# Designing a small binder for a Beggiatoa pentapeptide repeat protein

A phenylalanine on one strand of the target draws in greasy side chains from distant parts of the starting binder's chain. The target is a pentapeptide repeat-containing protein from Beggiatoa, possibly a single domain of it, and the binder is an 80-residue minibinder with one strand and three helices. Every structure and every verdict on binding here is computed, not measured.

Target: MMYYQTNLCEINLYGLNLCNCIFEGGEIDSLNLENIRIENVIFEGCIMLEINFRNAIFINVEFYDVILFRTDFSLTKWDKSRFYGVDLKETKFFQATLRETLFLRDNVLHKTDISSVDFSTATFDKVILDNVMFDKHTTLPNGYKL

Starting binder: MKIMIVSNEEFEEYKRNGKYRSLIYAKQHEKKKDELDPDWIEKEAEEVLKRRAGRGNAVTEEIVEIIYEFALRKPFRMPV

In silico complex, binder last:
Amino acid sequence: MMYYQTNLCEINLYGLNLCNCIFEGGEIDSLNLENIRIENVIFEGCIMLEINFRNAIFINVEFYDVILFRTDFSLTKWDKSRFYGVDLKETKFFQATLRETLFLRDNVLHKTDISSVDFSTATFDKVILDNVMFDKHTTLPNGYKL
Amino acid sequence: MKIMIVSNEEFEEYKRNGKYRSLIYAKQHEKKKDELDPDWIEKEAEEVLKRRAGRGNAVTEEIVEIIYEFALRKPFRMPV
């Protein structure tokens, strides 16, 4: 804890590896996590607004009842990850690659919301969109329909 | 924010249990599960946006501490 300072954040966040963590509750706002590698991580009940995840790698990452409004996932790579009841409104997935990744409802309260998300430049491999919310601005890669 | 550093076994157990629900939100706001507002996500986002005005990067100390710790250590390996 002792070393959290604004300048430490600026210096140490680029390209770090984060693994085997569970984050419950709280909020993260406007953090630059560009090029981060995240593996075996769960975010549950978190508010994560306008995070910069450009070029990040996500392996076995789960978001449960999380708000990711306007977060930037451009150029990201995803493997074996899951979104349960997640607010993805206005997120960016420009040229992202998603493999074995599922967009699902929370069985209790919320559907994952991909309203106004442009997936048209993303690559989907074994991606499932199940019972998601979307709007007329949501786009999908070729071969996918809601 | 509660942050837990877990073994691979603890991670998989957490992942498989039914603990992943909106109950964290209900508990934080002293509401029962059937009293949850279906628009709570949108309302929470609006409240956070109001609070961020005039503030710098609002990273919680817990998330930064975890990121800092892992940035200074090698990633954990999966057990064989």

Each step makes one mutation in the reference, the best design so far.

## Strand 1 and the region of helix 3

Problem 1. How does the M1L variant compare with the reference in predicted binding?

Solution. It falls behind. Binder Met1, in strand 1, lies against target Phe23, Gly25, Gly26 and Ile28. With leucine, the complex cannot be modelled reliably. Methionine's slender, flexible chain may fit this patch better than a branched one. The starting design remains the reference.

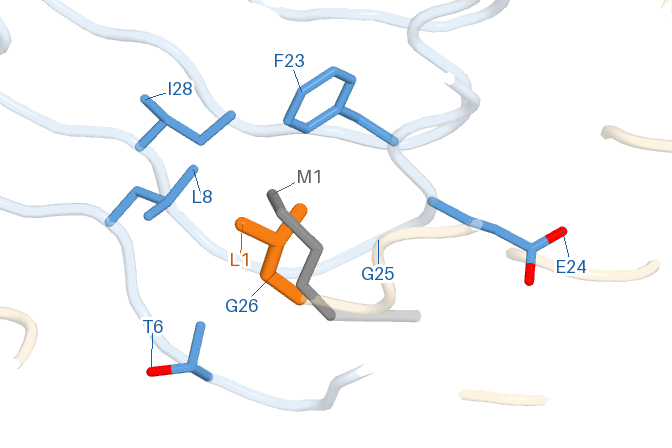
M1L near target Phe23, Gly25, Gly26 and Ile28, with the old side chain gray, the new one orange and target residues blue. Each close-up shows one of several predicted models, with close polar atoms joined by dashes; only those that persist from model to model count as bonds in the text.

Problem 2. What is V59I predicted to do to the bound state?

Solution. It destabilises it, and is dropped. Binder Val59 sits in the loop before helix 3 and has no lasting contact with the target. The isoleucine variant yields no dependable placement, so contacts cannot explain the loss.

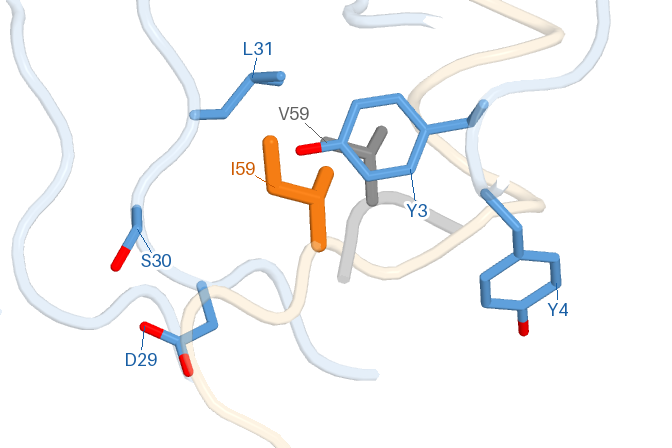
V59I near target Tyr3, Tyr4, Asp29, Ser30 and Leu31.

Problem 3. Suppose I66T is present. Is the design predicted to be a poorer binder?

Solution. No, a far better one, and it becomes the reference. Binder Ile66, in helix 3, only grazes target Leu18 and Phe23. With threonine the pose shifts, and the residue rests against target Ile67 and Phe69. Binder Met1 gains a backbone hydrogen bond with target Thr6 and a contact with Leu8, while binder Tyr14 and Ile24 stop leaning on target Glu24. The smaller side chain may let helix 3 settle on a different hydrophobic patch, though the benefit could lie anywhere in the rearranged interface.

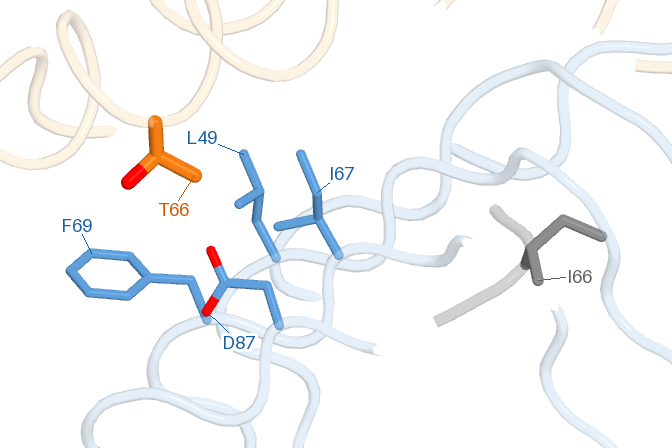
I66T near target Leu49, Ile67, Phe69 and Asp87, with the old binder laid onto the new pose.

Problem 4. Is R73K expected to favour binding or disfavour it?

Solution. It disfavours it strongly, and Arg73 stays. This helix 3 arginine forms a salt bridge with target Asp65 and both touches and hydrogen-bonds to His110. The lysine variant has no trustworthy docked arrangement. Charge alone seems insufficient: arginine's broad, flat guanidinium group can serve two partners more readily than lysine's single amine.

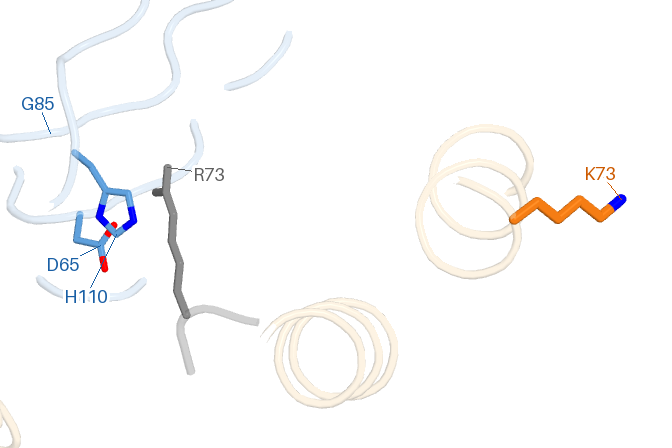
R73K near target Asp65, Gly85 and His110, with the variant laid onto the earlier design's pose.

## Helix 1

Problem 5. Where does G18Y stand against the reference in predicted binding?

Solution. Ahead of it. Binder Gly18, in helix 1, hardly reaches target Tyr64. Tyrosine lies against target Tyr64 and Tyr84 and hydrogen-bonds to Asp106. Nearby, binder Ser22 gains a hydrogen bond to that aspartate and binder Ala26 meets target Val108, although some contacts with target Ile47 and Ile67 lapse. A ring with a polar tip plausibly fills an empty space lined by aromatics and an acid. The reference now carries I66T and G18Y.

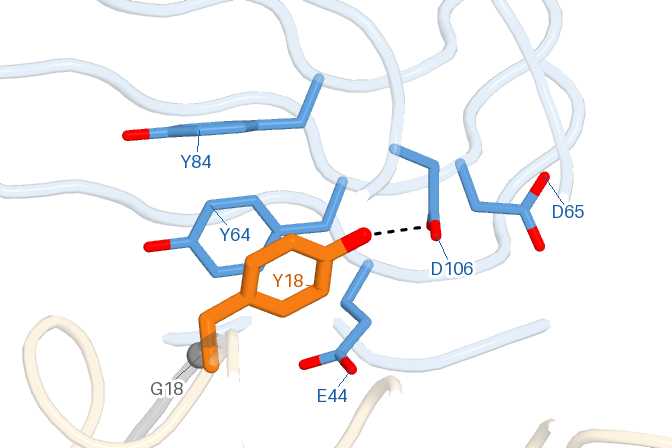
G18Y near target Tyr64, Tyr84 and Asp106.

Problem 6. How does K15R affect the modelled bound state?

Solution. It leaves it essentially unaltered, so the reference keeps Lys15. In helix 1, both lysine and arginine hydrogen-bond to target Asn60 and form a salt bridge with Glu62. Arginine also comes close to the like charge of target Arg82, which may offset any advantage of its larger head group.

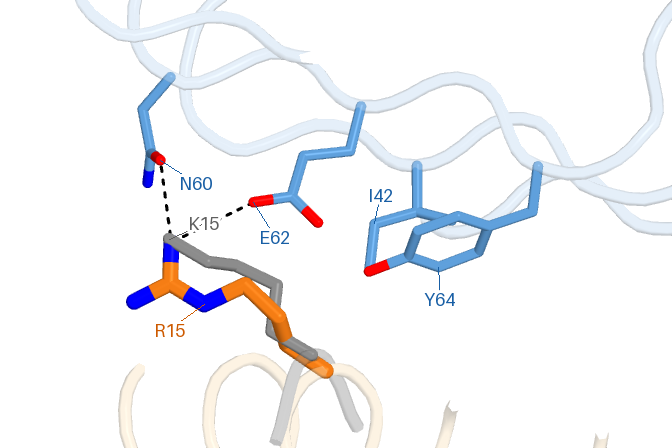
K15R near target Ile42, Asn60, Glu62 and Tyr64.

Problem 7. With I24E in place, would predicted binding be weaker?

Solution. Yes, and the mutation is set aside. Neither residue at this helix 1 position holds a contact with the target. Elsewhere, binder Ile3 and Ile5 lose touch with target Thr6 and Tyr4, while other contacts appear. Adding an acid to a binder facing an acid-rich surface could be unhelpful, but no direct interaction shows this.

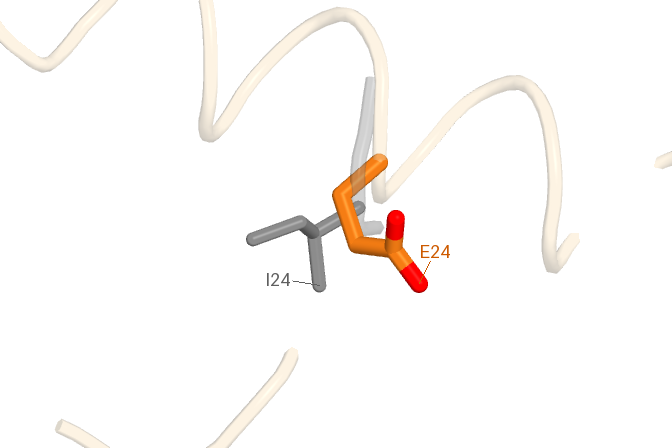
I24E, with no target residue near enough to draw.

## Across the three helices

Problem 8. Do the predictions have V64T helping binding or hindering it?

Solution. Hindering it greatly, so Val64 stays. In the reference this helix 3 valine has no persistent target contact, and the threonine has none either. Yet the pose shifts, and binder Arg55, Glu69 and Phe70 lose contacts with target Asp29, Ile67 and Cys46, respectively. Replacing a methyl with a hydroxyl may disturb the binder's own packing, an indirect and unconfirmed explanation.

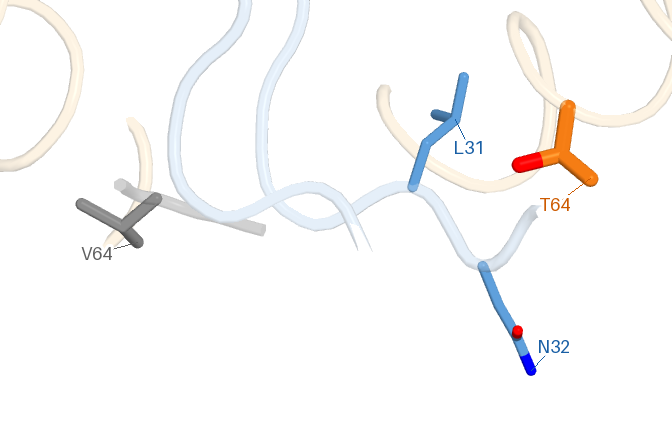
V64T near target Leu31 and Asn32, with the old binder laid onto the new pose.

Problem 9. How does K43S measure up to the reference on computed binding?

Solution. It is roughly level, and the reference stands. Binder position 43, in helix 2, stays clear of the target as lysine or serine. Binder Val48 picks up a contact with target Glu27, to no evident benefit. This particular positive charge appears dispensable.

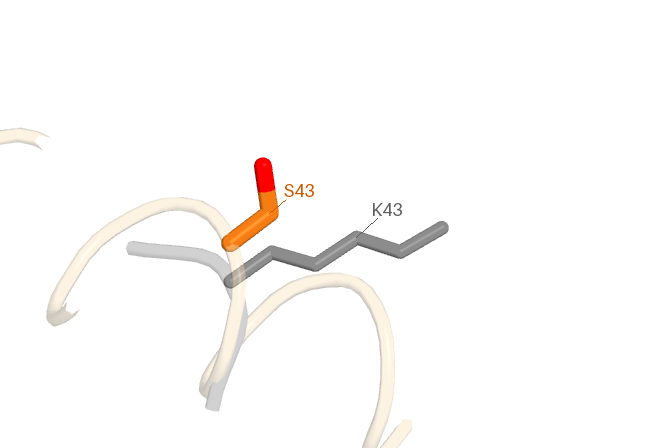
K43S, with no target residue within drawing range.

Problem 10. What is the predicted impact of K15Y on the complex?

Solution. The complex is greatly destabilised, and Lys15 is retained. Tyrosine cannot reproduce the lysine's salt bridge with target Glu62, and no credible bound arrangement emerges. Since arginine is tolerated here, the site probably wants a flexible, positive side chain able to reach target Asn60 and Glu62.

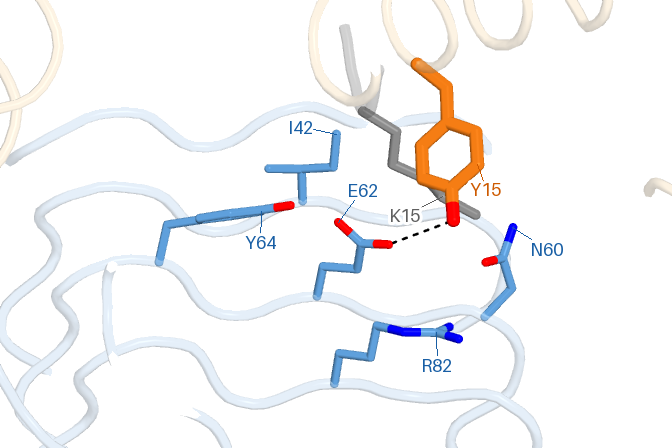
K15Y near target Asn60, Glu62, Tyr64 and Arg82.

Problem 11. Suppose the binder carries Y20K. Is it expected to bind less well?

Solution. Yes, so Tyr20 is kept. Neither side chain at this helix 1 position engages the target. Binder helix 2 gains contacts, but binder Glu69 and Arg73 lose touch with target Ile67, and binder Phe70 with target Cys46. The tyrosine may help arrange the binder's helices, though local contacts offer no explanation.

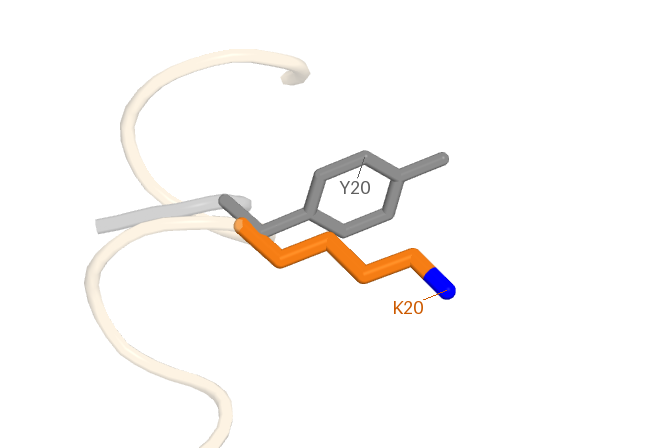
Y20K, with no target residue close enough to show.

Problem 12. Does L23G work for or against binding in the model?

Solution. Against it, and it is not carried forward. Leucine and glycine at this helix 1 position both merely brush target Asn107. Farther away, binder Thr66 parts from target Phe69, and binder Glu69 and Arg73 from target Ile67. Glycine removes a hydrophobic side chain and tends to loosen helices, so the cost may be structural.

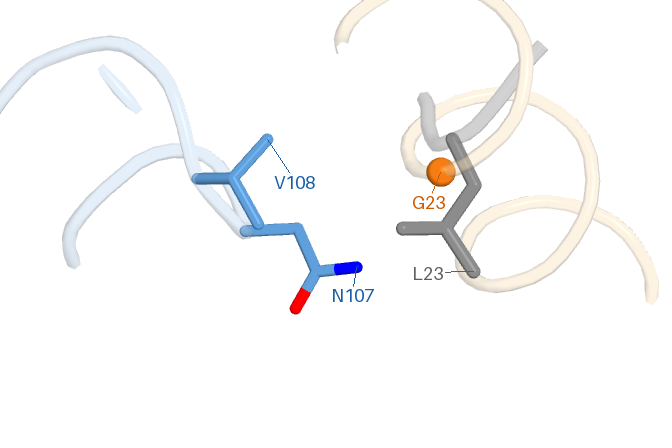
L23G near target Asn107 and Val108.

Problem 13. How does the K33E variant fare beside the reference in predicted binding?

Solution. It trails, and Lys33 remains. In the reference, this helix 1 residue makes no sustained target contact, and glutamate adds none. Binder Glu69 and Arg73 again leave target Ile67, while contacts with target Ile47 appear. Reversing the charge might hurt at long range against this acidic target, but the contacts leave the cause open.

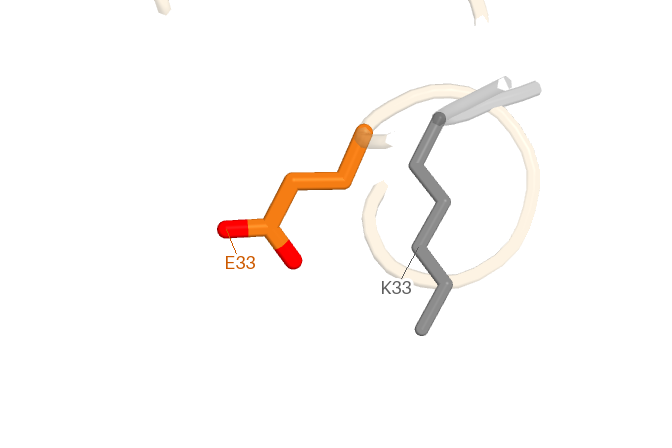
K33E, with no target residue near enough to appear.

## The loop after strand 1 and the helix faces

Problem 14. How is the bound state expected to respond to V6T?

Solution. It is destabilised, so Val6 stays. This binder valine, just after strand 1, nestles against target Met1, Asn20 and Ile22 and makes backbone hydrogen bonds with Asn20. Threonine keeps those bonds and adds one to the Asn20 backbone, but no longer fits snugly against that residue. Binder Ile5, Tyr14 and Ala26 also lose contacts, while others form. The new bond probably fails to repay the cost of placing a hydroxyl among greasy neighbours.

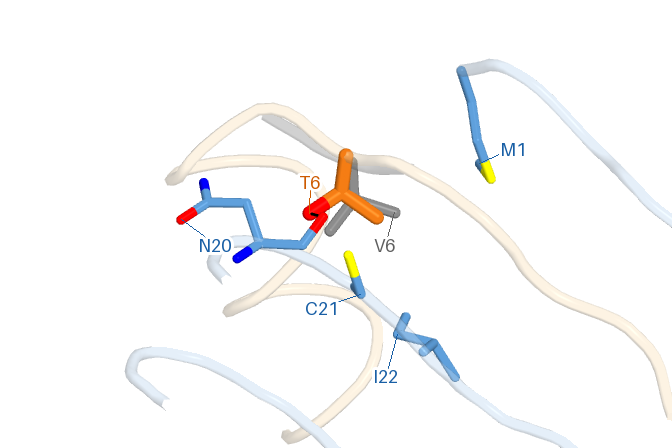
V6T near target Met1, Asn20, Cys21 and Ile22.

Problem 15. Would R55H make this a poorer binder, according to the predictions?

Solution. Yes, a much poorer one, and Arg55 is retained. From helix 2, the arginine touches target Cys9 and forms salt bridges with Glu27 and Asp29. Histidine keeps only the Cys9 contact, and binder Glu69 and Arg73 lose target Ile67. Being shorter and mostly uncharged, histidine is presumably unable to span the acidic pair.

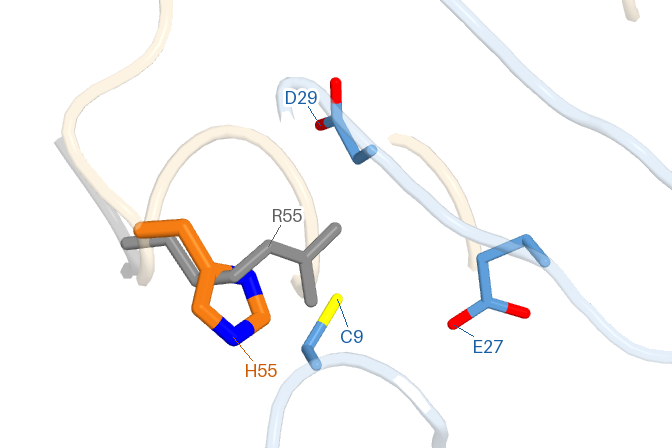
R55H near target Cys9, Glu27 and Asp29.

Problem 16. Is A26G predicted to favour binding or disfavour it?

Solution. Neither, it seems, and the reference is unchanged. Binder Ala26, in helix 1, rests on target Val108, whereas glycine only skims Val108 and Leu109. The methyl group's contact apparently contributes little.

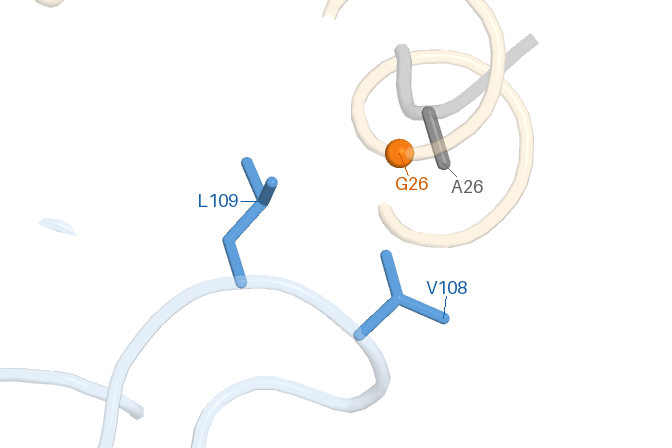
A26G near target Val108 and Leu109.

Problem 17. How does T66P stack up against the reference on modelled binding?

Solution. It is about even, so Thr66 stays. Both residues sit against target Phe69 from helix 3. Binder Ile63 gains a contact with target Leu49, while binder Glu62 loses one with Phe69. Proline has no hydroxyl, which suggests that compact size matters more here than hydrogen bonding.

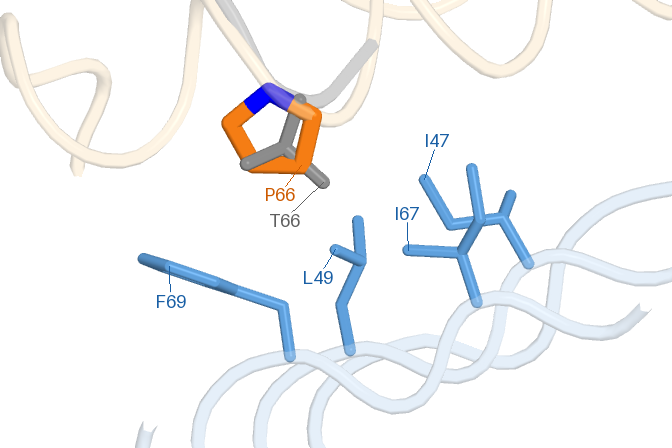
T66P near target Ile47, Leu49, Ile67 and Phe69.

## What the target asks of a binder

The best design carries I66T and G18Y. It is predicted to bind far better than the start, with a confidently modelled interface.

Final binder: MKIMIVSNEEFEEYKRNYKYRSLIYAKQHEKKKDELDPDWIEKEAEEVLKRRAGRGNAVTEEIVETIYEFALRKPFRMPV

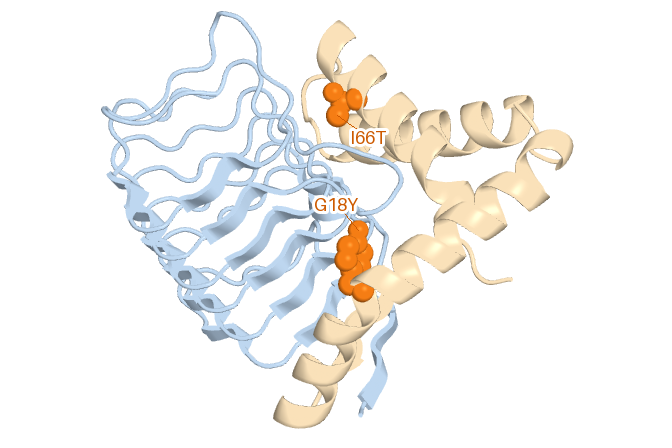
The whole final complex, with the target pale blue, the binder pale orange and the side chains that differ from the start as orange spheres.

The predictions favour a binder strand that pairs with the target's backbone at Met2, Tyr4 and Thr6 and at Ile22 and Glu24. Its side chains should be hydrophobic where they meet the target, with methionine at binder position 1 beside target Phe23, and valine at position 6 in the adjoining loop.

The target's acids call for positive partners: binder Arg55 for Glu27 and Asp29, binder Arg73 for Asp65, and lysine or arginine at binder position 15 for Glu62. Tyrosine at binder position 18 suits target Tyr64, Tyr84 and Asp106, and a compact threonine or proline at position 66 suits target Phe69. Serine at binder position 43 and glycine at 26 are tolerated.

The predictions argue against leucine at binder position 1, tyrosine at 15, histidine at 55, lysine at 73, and threonine for either Val6 or Val64. They also discourage treating residues with little or no target contact as free to change: the mutations tried at binder positions 20, 23, 24, 33, 59 and 64 all weaken predicted binding.